Substitutions in a minibinder against an alkyl hydroperoxide reductase subunit C/thiol specific antioxidant domain protein

This site asks a binder to cover hydrophobic side chains while satisfying the polar groups scattered among them. Leucine, isoleucine, methionine and aromatic residues lie beside aspartate, threonine, glutamine and exposed loop backbone, and burying a polar group without a partner generally costs energy. The target is an alkyl hydroperoxide reductase subunit C/thiol specific antioxidant domain-containing protein, and the binder has 64 residues. All structures and effects on binding described here are computed, and none is measured.

Target sequence: MKFRYLILALFLGLCIHANAQQPTLLPQFTFFKLDGKPFSNKDLTQSKPNLFILFDCTCEHCQRETKLLNENYAQFKNVNIYMITLDDAYIIPQFFNSYARGLNSKPNVTVLQDKKQMFIPAFLPKMYPAMYLYSPAAKLLAYNAGDGGIKKMIKTINKK

Starting binder sequence: MEVYRGLTLEEARQLQEELRALGLKAYIFREPDGKSYLVYAIPASDEESERNLERFRRFLERNQ

Predicted structure:
């Protein structure tokens, strides 16, 4: 690991560790569909749980978890899925074509760009991928960061 | 994850570059005061990026 030591000294007094928890109520957001149309809280339906997944197209853990989601899609038919990325639009179709062909065409799956950088300060993800399952009443049911998120969401959805 | 606050834009851009060289996803946000910036660093790709973030954090703590 190599640091540019003289420059790093300028940051030593500025580090603040926040013990922030993931939001127990769904935050306000405005994301964008790939056609550029906005998608915000007013566009959510209130009849199903809402699963929010932050992903990065080059992240190997994101690639694996998205593939697993596609393979287990039948278990998510009663959940709305919102897949959010900060990546530019040109790589997004290639990501799905490579790791989860057809997933982004499912009726309950919406792919969104976080063009305004709202996701990270609002949801406080600790690692990619980050997954947040909210009830229809907008209360957090489950959170996962990193590997194992899809398995955890399946267990949570199937819970009595 | 780690958050570095109270930066000028130039400082934030430089820190973002350093963190990205360590394999981290690093993002710049404008603070609510409109005058300063923060950098939010997240491990993204593997166990190495997690270790690098931890090493960087410990380095900063030792050099305070």
């Amino acid at each position: 690991m190599k640091f540019r030591y003289l420059i790093l000294a300028l940051f030593l007094g500025l580090c603040i560790h926040a013990n922030a928890q993931q939001p127990t109520l769904l935050p306000q957001f405005t994301f964008f569909k790939l056609d550029g149309k906005p998608f915000s809280n007013k566009d959510l339906t209130q009849s199903k749980p809402n699963l929010f997944i932050l992903f990065d197209c080059t992240c190997e853990h994101c690639q694996r978890e998205t593939k697993l989601l596609n393979e287990n899609y039948a278990q998510f038919k009663n959940v709305n899925i919102y897949m959010i990325t900060l990546d530019d639009a040109y790589i997004i179709p290639q990501f799905f074509n490579s790791y989860a062909r057809g997933l982004n065409s499912k009726p309950n799956v919406t792919v969104l760009q976080d063009k305004k950088q709202m996701f990270i300060p609002a949801f406080l993800p600790k690692m990619y991928p980050a997954m947040y399952l909210y009830s229809p009443a907008a209360k957090l049911l489950a959170y996962n960061a990193g590997d194992g998120g899809i398995k955890k969401m399946i267990k949570t959805i199937n819970k009595k | 994850m780690e958050v570095y606050r109270g930066l000028t834009l130039e400082e934030a851009r430089q820190l973002q570059e350093e963190l990205r060289a360590l394999g981290l996803k690093a993002y710049i946000f404008r603070e609510p005061d409109g005058k300063s910036y923060l950098v939010y660093a997240i491990p993204a790709s593997d166990e190495e990026s997690e270790r690098n973030l931890e090493r960087f954090r410990r380095f900063l703590e030792r050099n305070q």

In the starting model, binder strand 1 pairs with the backbone of target L14 and I16. Strands 2 and 3 face target D56, T58, L86 and the stretch from Q117 to Y128, while the binder's two helices lie mainly against the target's N-terminal segment. Substitutions always refer to the binder. Each mutant is made from, and compared with, the parent, meaning the best design so far.

V3E/A44P greatly reduces predicted binding. In the parent, V3 of strand 1 makes a backbone hydrogen bond with target I16, and loop residue A44 grazes target C59 and Y128. The mutant has no reliable modelled pose, so its contacts cannot be read. Glutamate is a poorer strand former than valine, and proline restricts the loop and removes a backbone NH, so either could be responsible. The starting design remains the parent.

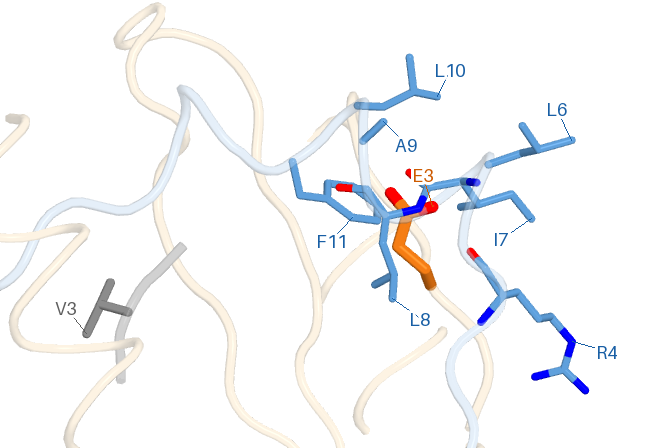
V3E, with the mutant laid onto the earlier pose near target R4 and L6 to F11; in the close-ups the old side chain is gray, the new one orange and the target's residues blue. In every panel, a dashed line is a polar contact in that particular model; the text counts only contacts that most of the models share.

With K25M/L60E, predicted binding is reduced. K25, on strand 2, forms a salt bridge with target D56, hydrogen bonds to target T58 and rests against target Y128. Methionine lies against D56 and Y128 but makes neither polar bond. In helix 2, E60 keeps the leucine's contact with target L12 and adds target A9, putting a charge beside nonpolar groups. Both substitutions look like poorer chemical matches, and new contacts from binder S45 are not enough to compensate. Neither is kept.

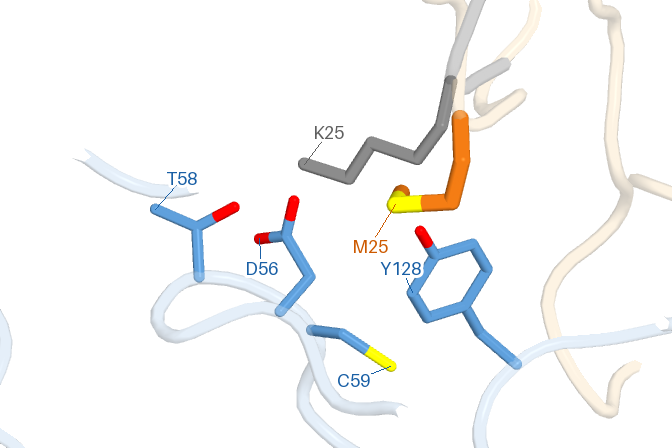
K25M beside target D56, T58, C59 and Y128.

Predicted binding is improved by G6I/E18R. Position 6 of strand 1 goes from brushing target L14 to brushing target G13. In helix 1, E18 gives up its salt bridge with target R4, and the arginine finds no lasting partner. The pose shifts, bringing binder M1 against target L124, Y40 against target P121 and P43 against target M127, while some other packing is lost. Since neither new side chain does much at the interface, the gain may come from this repositioning. The mutant becomes the parent.

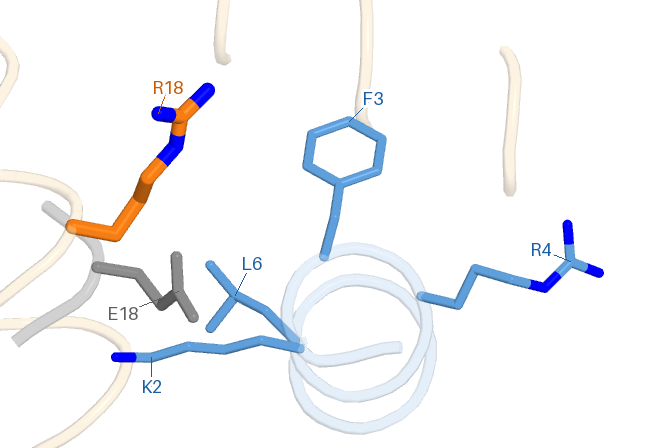
E18R with target K2, F3, R4 and L6.

For E11Q/K25I, predicted binding is reduced. Position 11, in helix 1, only skims target A9 with either side chain. I25 packs against target C59 and Y128 but loses the lysine's bonds to target D56 and T58. Binder Y27 switches its hydrogen bond from target Y128 to D56, and binder M1 lets go of target K126. Loss of the lysine's charged tip is the likelier cause, and the parent stays as it is.

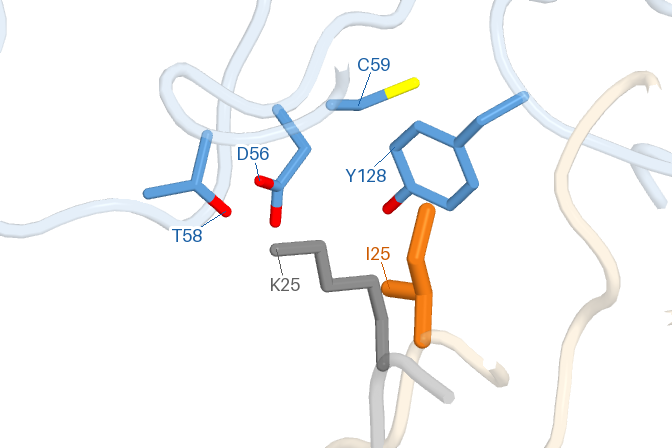
K25I among target D56, T58, C59 and Y128.

M1I/F56L leaves predicted binding greatly reduced. The parent's N-terminal M1 lies along target L124, P125 and K126 and makes a backbone hydrogen bond with K126, whereas F56 in helix 2 has only a glancing contact with target L10. No dependable pose emerges for the mutant. Branched isoleucine may fit less well than flexible methionine, or the smaller leucine may weaken the binder's own packing. Both are discarded.

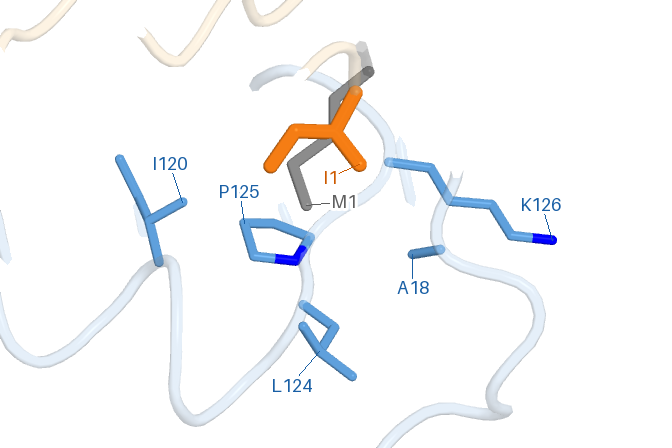
M1I near target A18, I120, L124, P125 and K126.

F29Y/A44V improves predicted binding. On strand 2, F29 simply packs against target Q117. Tyrosine keeps that contact, adds a hydrogen bond to the Q117 backbone and reaches target P121. V44 turns the alanine's light touch on target C59 into real packing. The pose shifts, and neighbouring binder S45 now hydrogen bonds to the backbone of target Y128 and D147 and lies against target G146. Each substitution adds a small group where the target has a suitable partner, so both may contribute. They are carried forward.

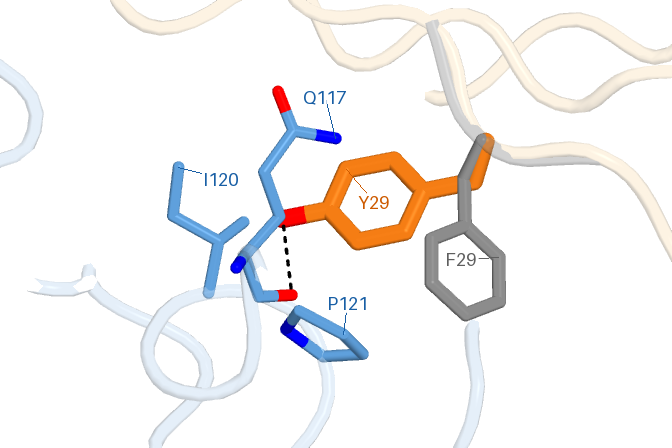
F29Y with target Q117, I120 and P121, the old binder laid onto the new pose.

In R5E/Y29F, predicted binding is reduced. R5 of strand 1 has no persistent target contact in this parent, and glutamate only grazes target A9 and L12. Without its hydroxyl, residue 29 loses the hydrogen bond, leaves target P121 and scarcely meets target Q117. This suggests that the hydroxyl matters, although the charge reversal and an accompanying shift in pose complicate the reading. The parent is retained.

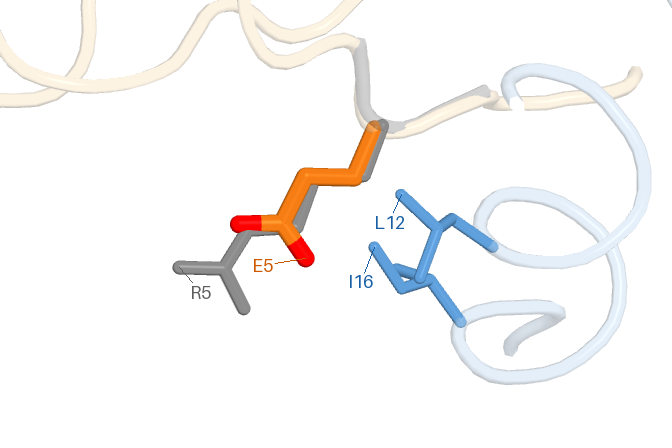
R5E near target L12 and I16, the old binder laid onto the new pose.

Predicted binding is also reduced for E11K/Y29F. E11 has no stable contact here, and lysine just brushes target L10. This time F29 still packs against target Q117 and P121, so the clear loss is the backbone hydrogen bond. Two different pairings now point to the tyrosine hydroxyl, though neither tests it alone. The parent keeps E11 and Y29.

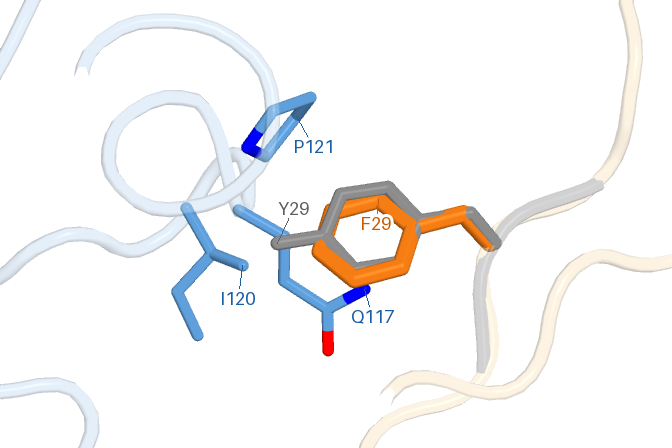
Y29F beside target Q117, I120 and P121, the old binder laid onto the new pose.

K25L/Y27I brings a large reduction in predicted binding. L25 touches target Y128 but abandons target D56 and T58. Nearby on strand 2, Y27 packs against target L86 and I120 and hydrogen bonds to Y128. Isoleucine keeps that packing and adds target Q117, but cannot make the bond. Binder Y29 also loses its hydrogen bond and its contact with target P121. Hydrophobic contact apparently cannot replace this set of polar bonds, and the mutant is dropped.

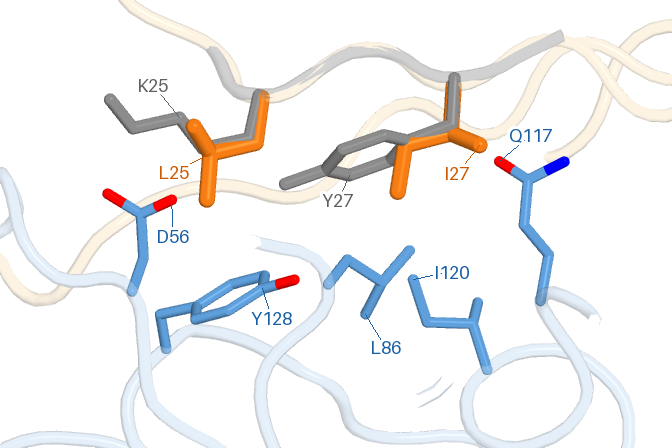
Y27I and K25L with target D56, L86, Q117, I120 and Y128, the old binder laid onto the new pose.

With L15M/L60I, predicted binding is improved. Neither leucine holds a steady target contact in the parent. M15 in helix 1 lightly touches target F11, and I60 in helix 2 stays clear of the target. The contacts do not explain the gain. Both substitutions preserve hydrophobic character and might adjust how the helices pack within the binder. This mutant is the new parent.

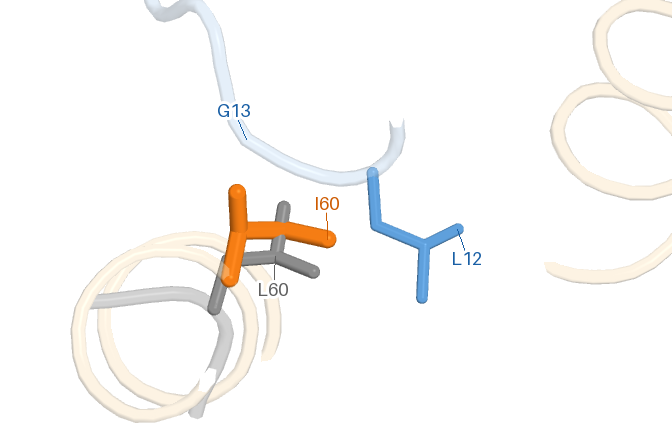
L60I near target L12 and G13, the old binder laid onto the new pose.

K25L/Y27F reduces predicted binding. L25 lies against target D56 and Y128 without the salt bridge or the bond to target T58. F27 preserves the tyrosine's packing on target L86, I120 and Y128 but loses its hydrogen bond, while binder V44 gains contact with target H61. The drop is smaller than for K25L/Y27I, hinting that an aromatic ring is useful at 27, though the parents differ. Neither substitution is adopted.

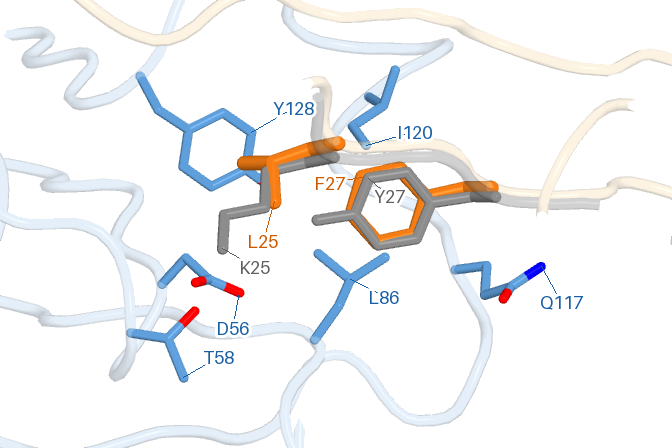
Y27F and K25L with target D56, T58, L86, Q117, I120 and Y128.

Predicted binding is sharply reduced by E11N/P43Y. E11, which packs against target F11 in this parent, gives way to an asparagine against target L10. In the loop after strand 3, Y43 keeps the proline's contact with target M127 and its backbone hydrogen bond with target Y128. Further along, however, binder S45 loses its hold on target Y128, G146 and D147. Proline's rigidity may be what positions this loop. The parent is unchanged.

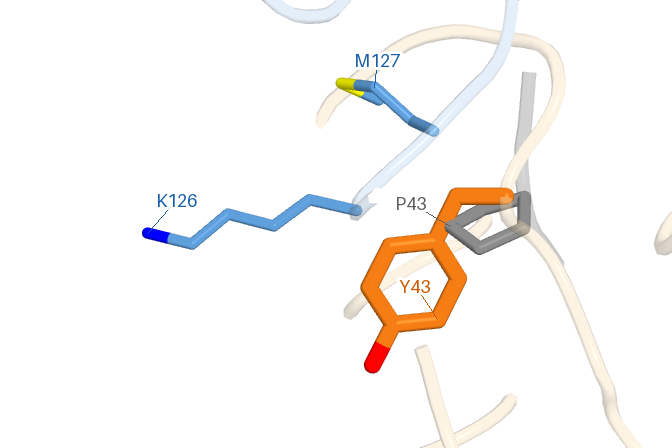
P43Y next to target K126 and M127.

I28Q/I60K greatly reduces predicted binding. Residue 28 of strand 2 keeps its backbone hydrogen bond to target Q117, and residue 60 has no steady target contact before or after. Binder M1 even gains contact with target K126, so the contacts offer no explanation. Replacing two hydrophobic side chains with polar ones may destabilize the binder's fold. Both isoleucines stay.

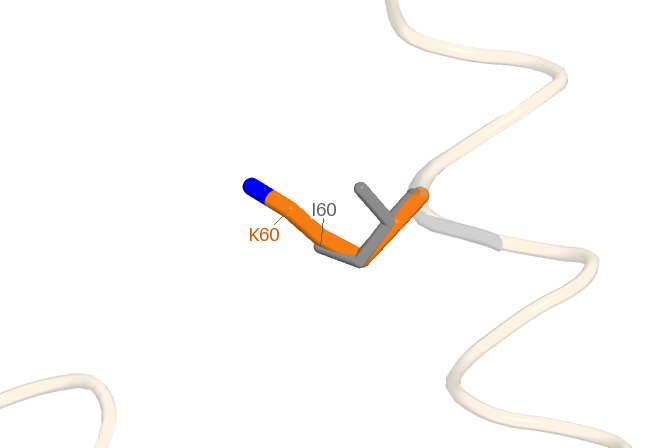
I60K, the old binder laid onto the new pose, with no target residue close enough to be drawn.

For P43N/R57L, predicted binding is much reduced. N43 retains the contacts with target M127 and Y128, while position 57 in helix 2 moves from target H17 to target R4 as the pose shifts. Binder S45 again loses target Y128, G146 and D147. The same loss with two very different residues at 43 supports the idea that proline shapes the loop, although R57L may add to the effect. The mutant is set aside.

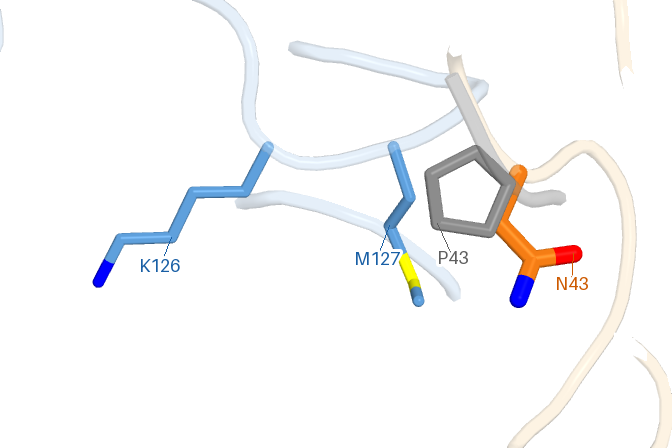
P43N next to target K126 and M127.

E50A/I60P reduces predicted binding. E50 in helix 2 packs against target M127, a contact the short alanine does not maintain. P60, like the isoleucine, has no lasting target contact, but proline tends to break helices. That may be why binder Q64 loses its hydrogen bond to the backbone of target G13. Neither substitution is carried forward.

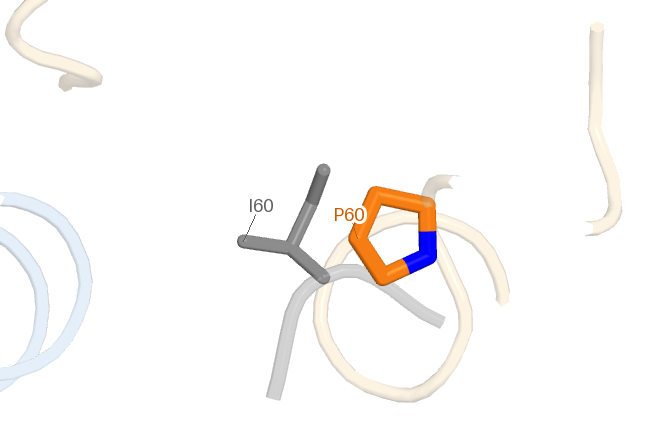
I60P, the old binder laid onto the new pose, with no target residue near enough to show.

With K25H/V44M, predicted binding is greatly reduced. H25 still lies against target D56 and Y128 but makes neither the salt bridge nor the hydrogen bond to target T58. Histidine is shorter than lysine and mostly uncharged at neutral pH, so it is probably a poor stand-in. M44 packs against target C59 as valine does, and any cost of its greater length is not evident from the contacts. The parent stands.

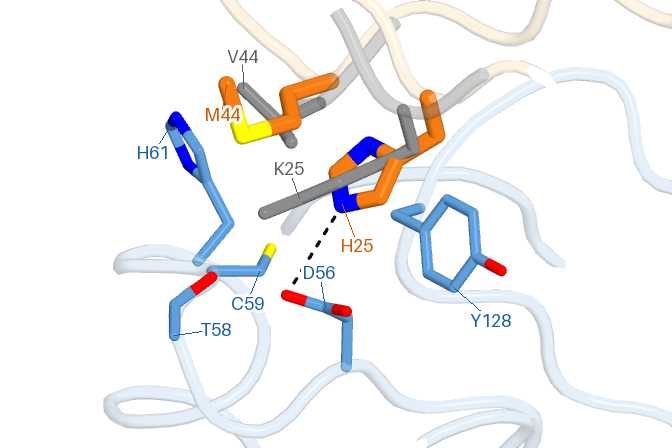
K25H and V44M with target D56, T58, C59, H61 and Y128.

The best design overall is G6I/L15M/E18R/F29Y/A44V/L60I. Its predicted binding is greatly improved over the start, and its interface is modelled with confidence.

Final binder sequence: MEVYRILTLEEARQMQERLRALGLKAYIYREPDGKSYLVYAIPVSDEESERNLERFRRFIERNQ

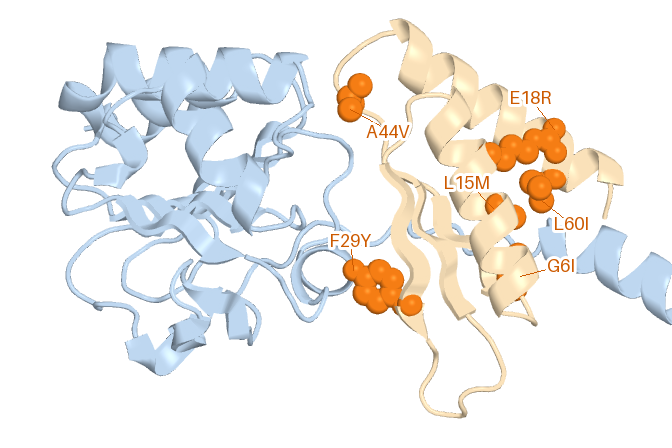
The whole final complex, with the target pale blue, the binder pale orange and the side chains that differ from the start as orange spheres.

The predictions favor a binder whose strand 2 combines packing with well-placed polar groups, though paired substitutions make each residue's role an inference. Position 25 wants lysine, reaching target D56 and T58; every mutant with methionine, isoleucine, leucine or histidine there has reduced predicted binding. Tyrosine is favored at 27, against target L86, I120 and Y128, and at 29, against target Q117 and P121, with a hydrogen bond available to each hydroxyl. Binder Y40 and I42 supply further hydrophobic cover around target I120.

In the following loop, the models favor proline at 43, a compact valine at 44 against target C59, and S45 bonding to the backbone of target Y128 and D147. They also favor keeping M1 near target L124, strand 1 paired with target L14 and I16, and hydrophobic side chains at 28 and 60. The changes to avoid, by these predictions, are trading the polar groups of strand 2 for purely hydrophobic ones, replacing P43, putting a charge at 60, and introducing proline at 44 or 60.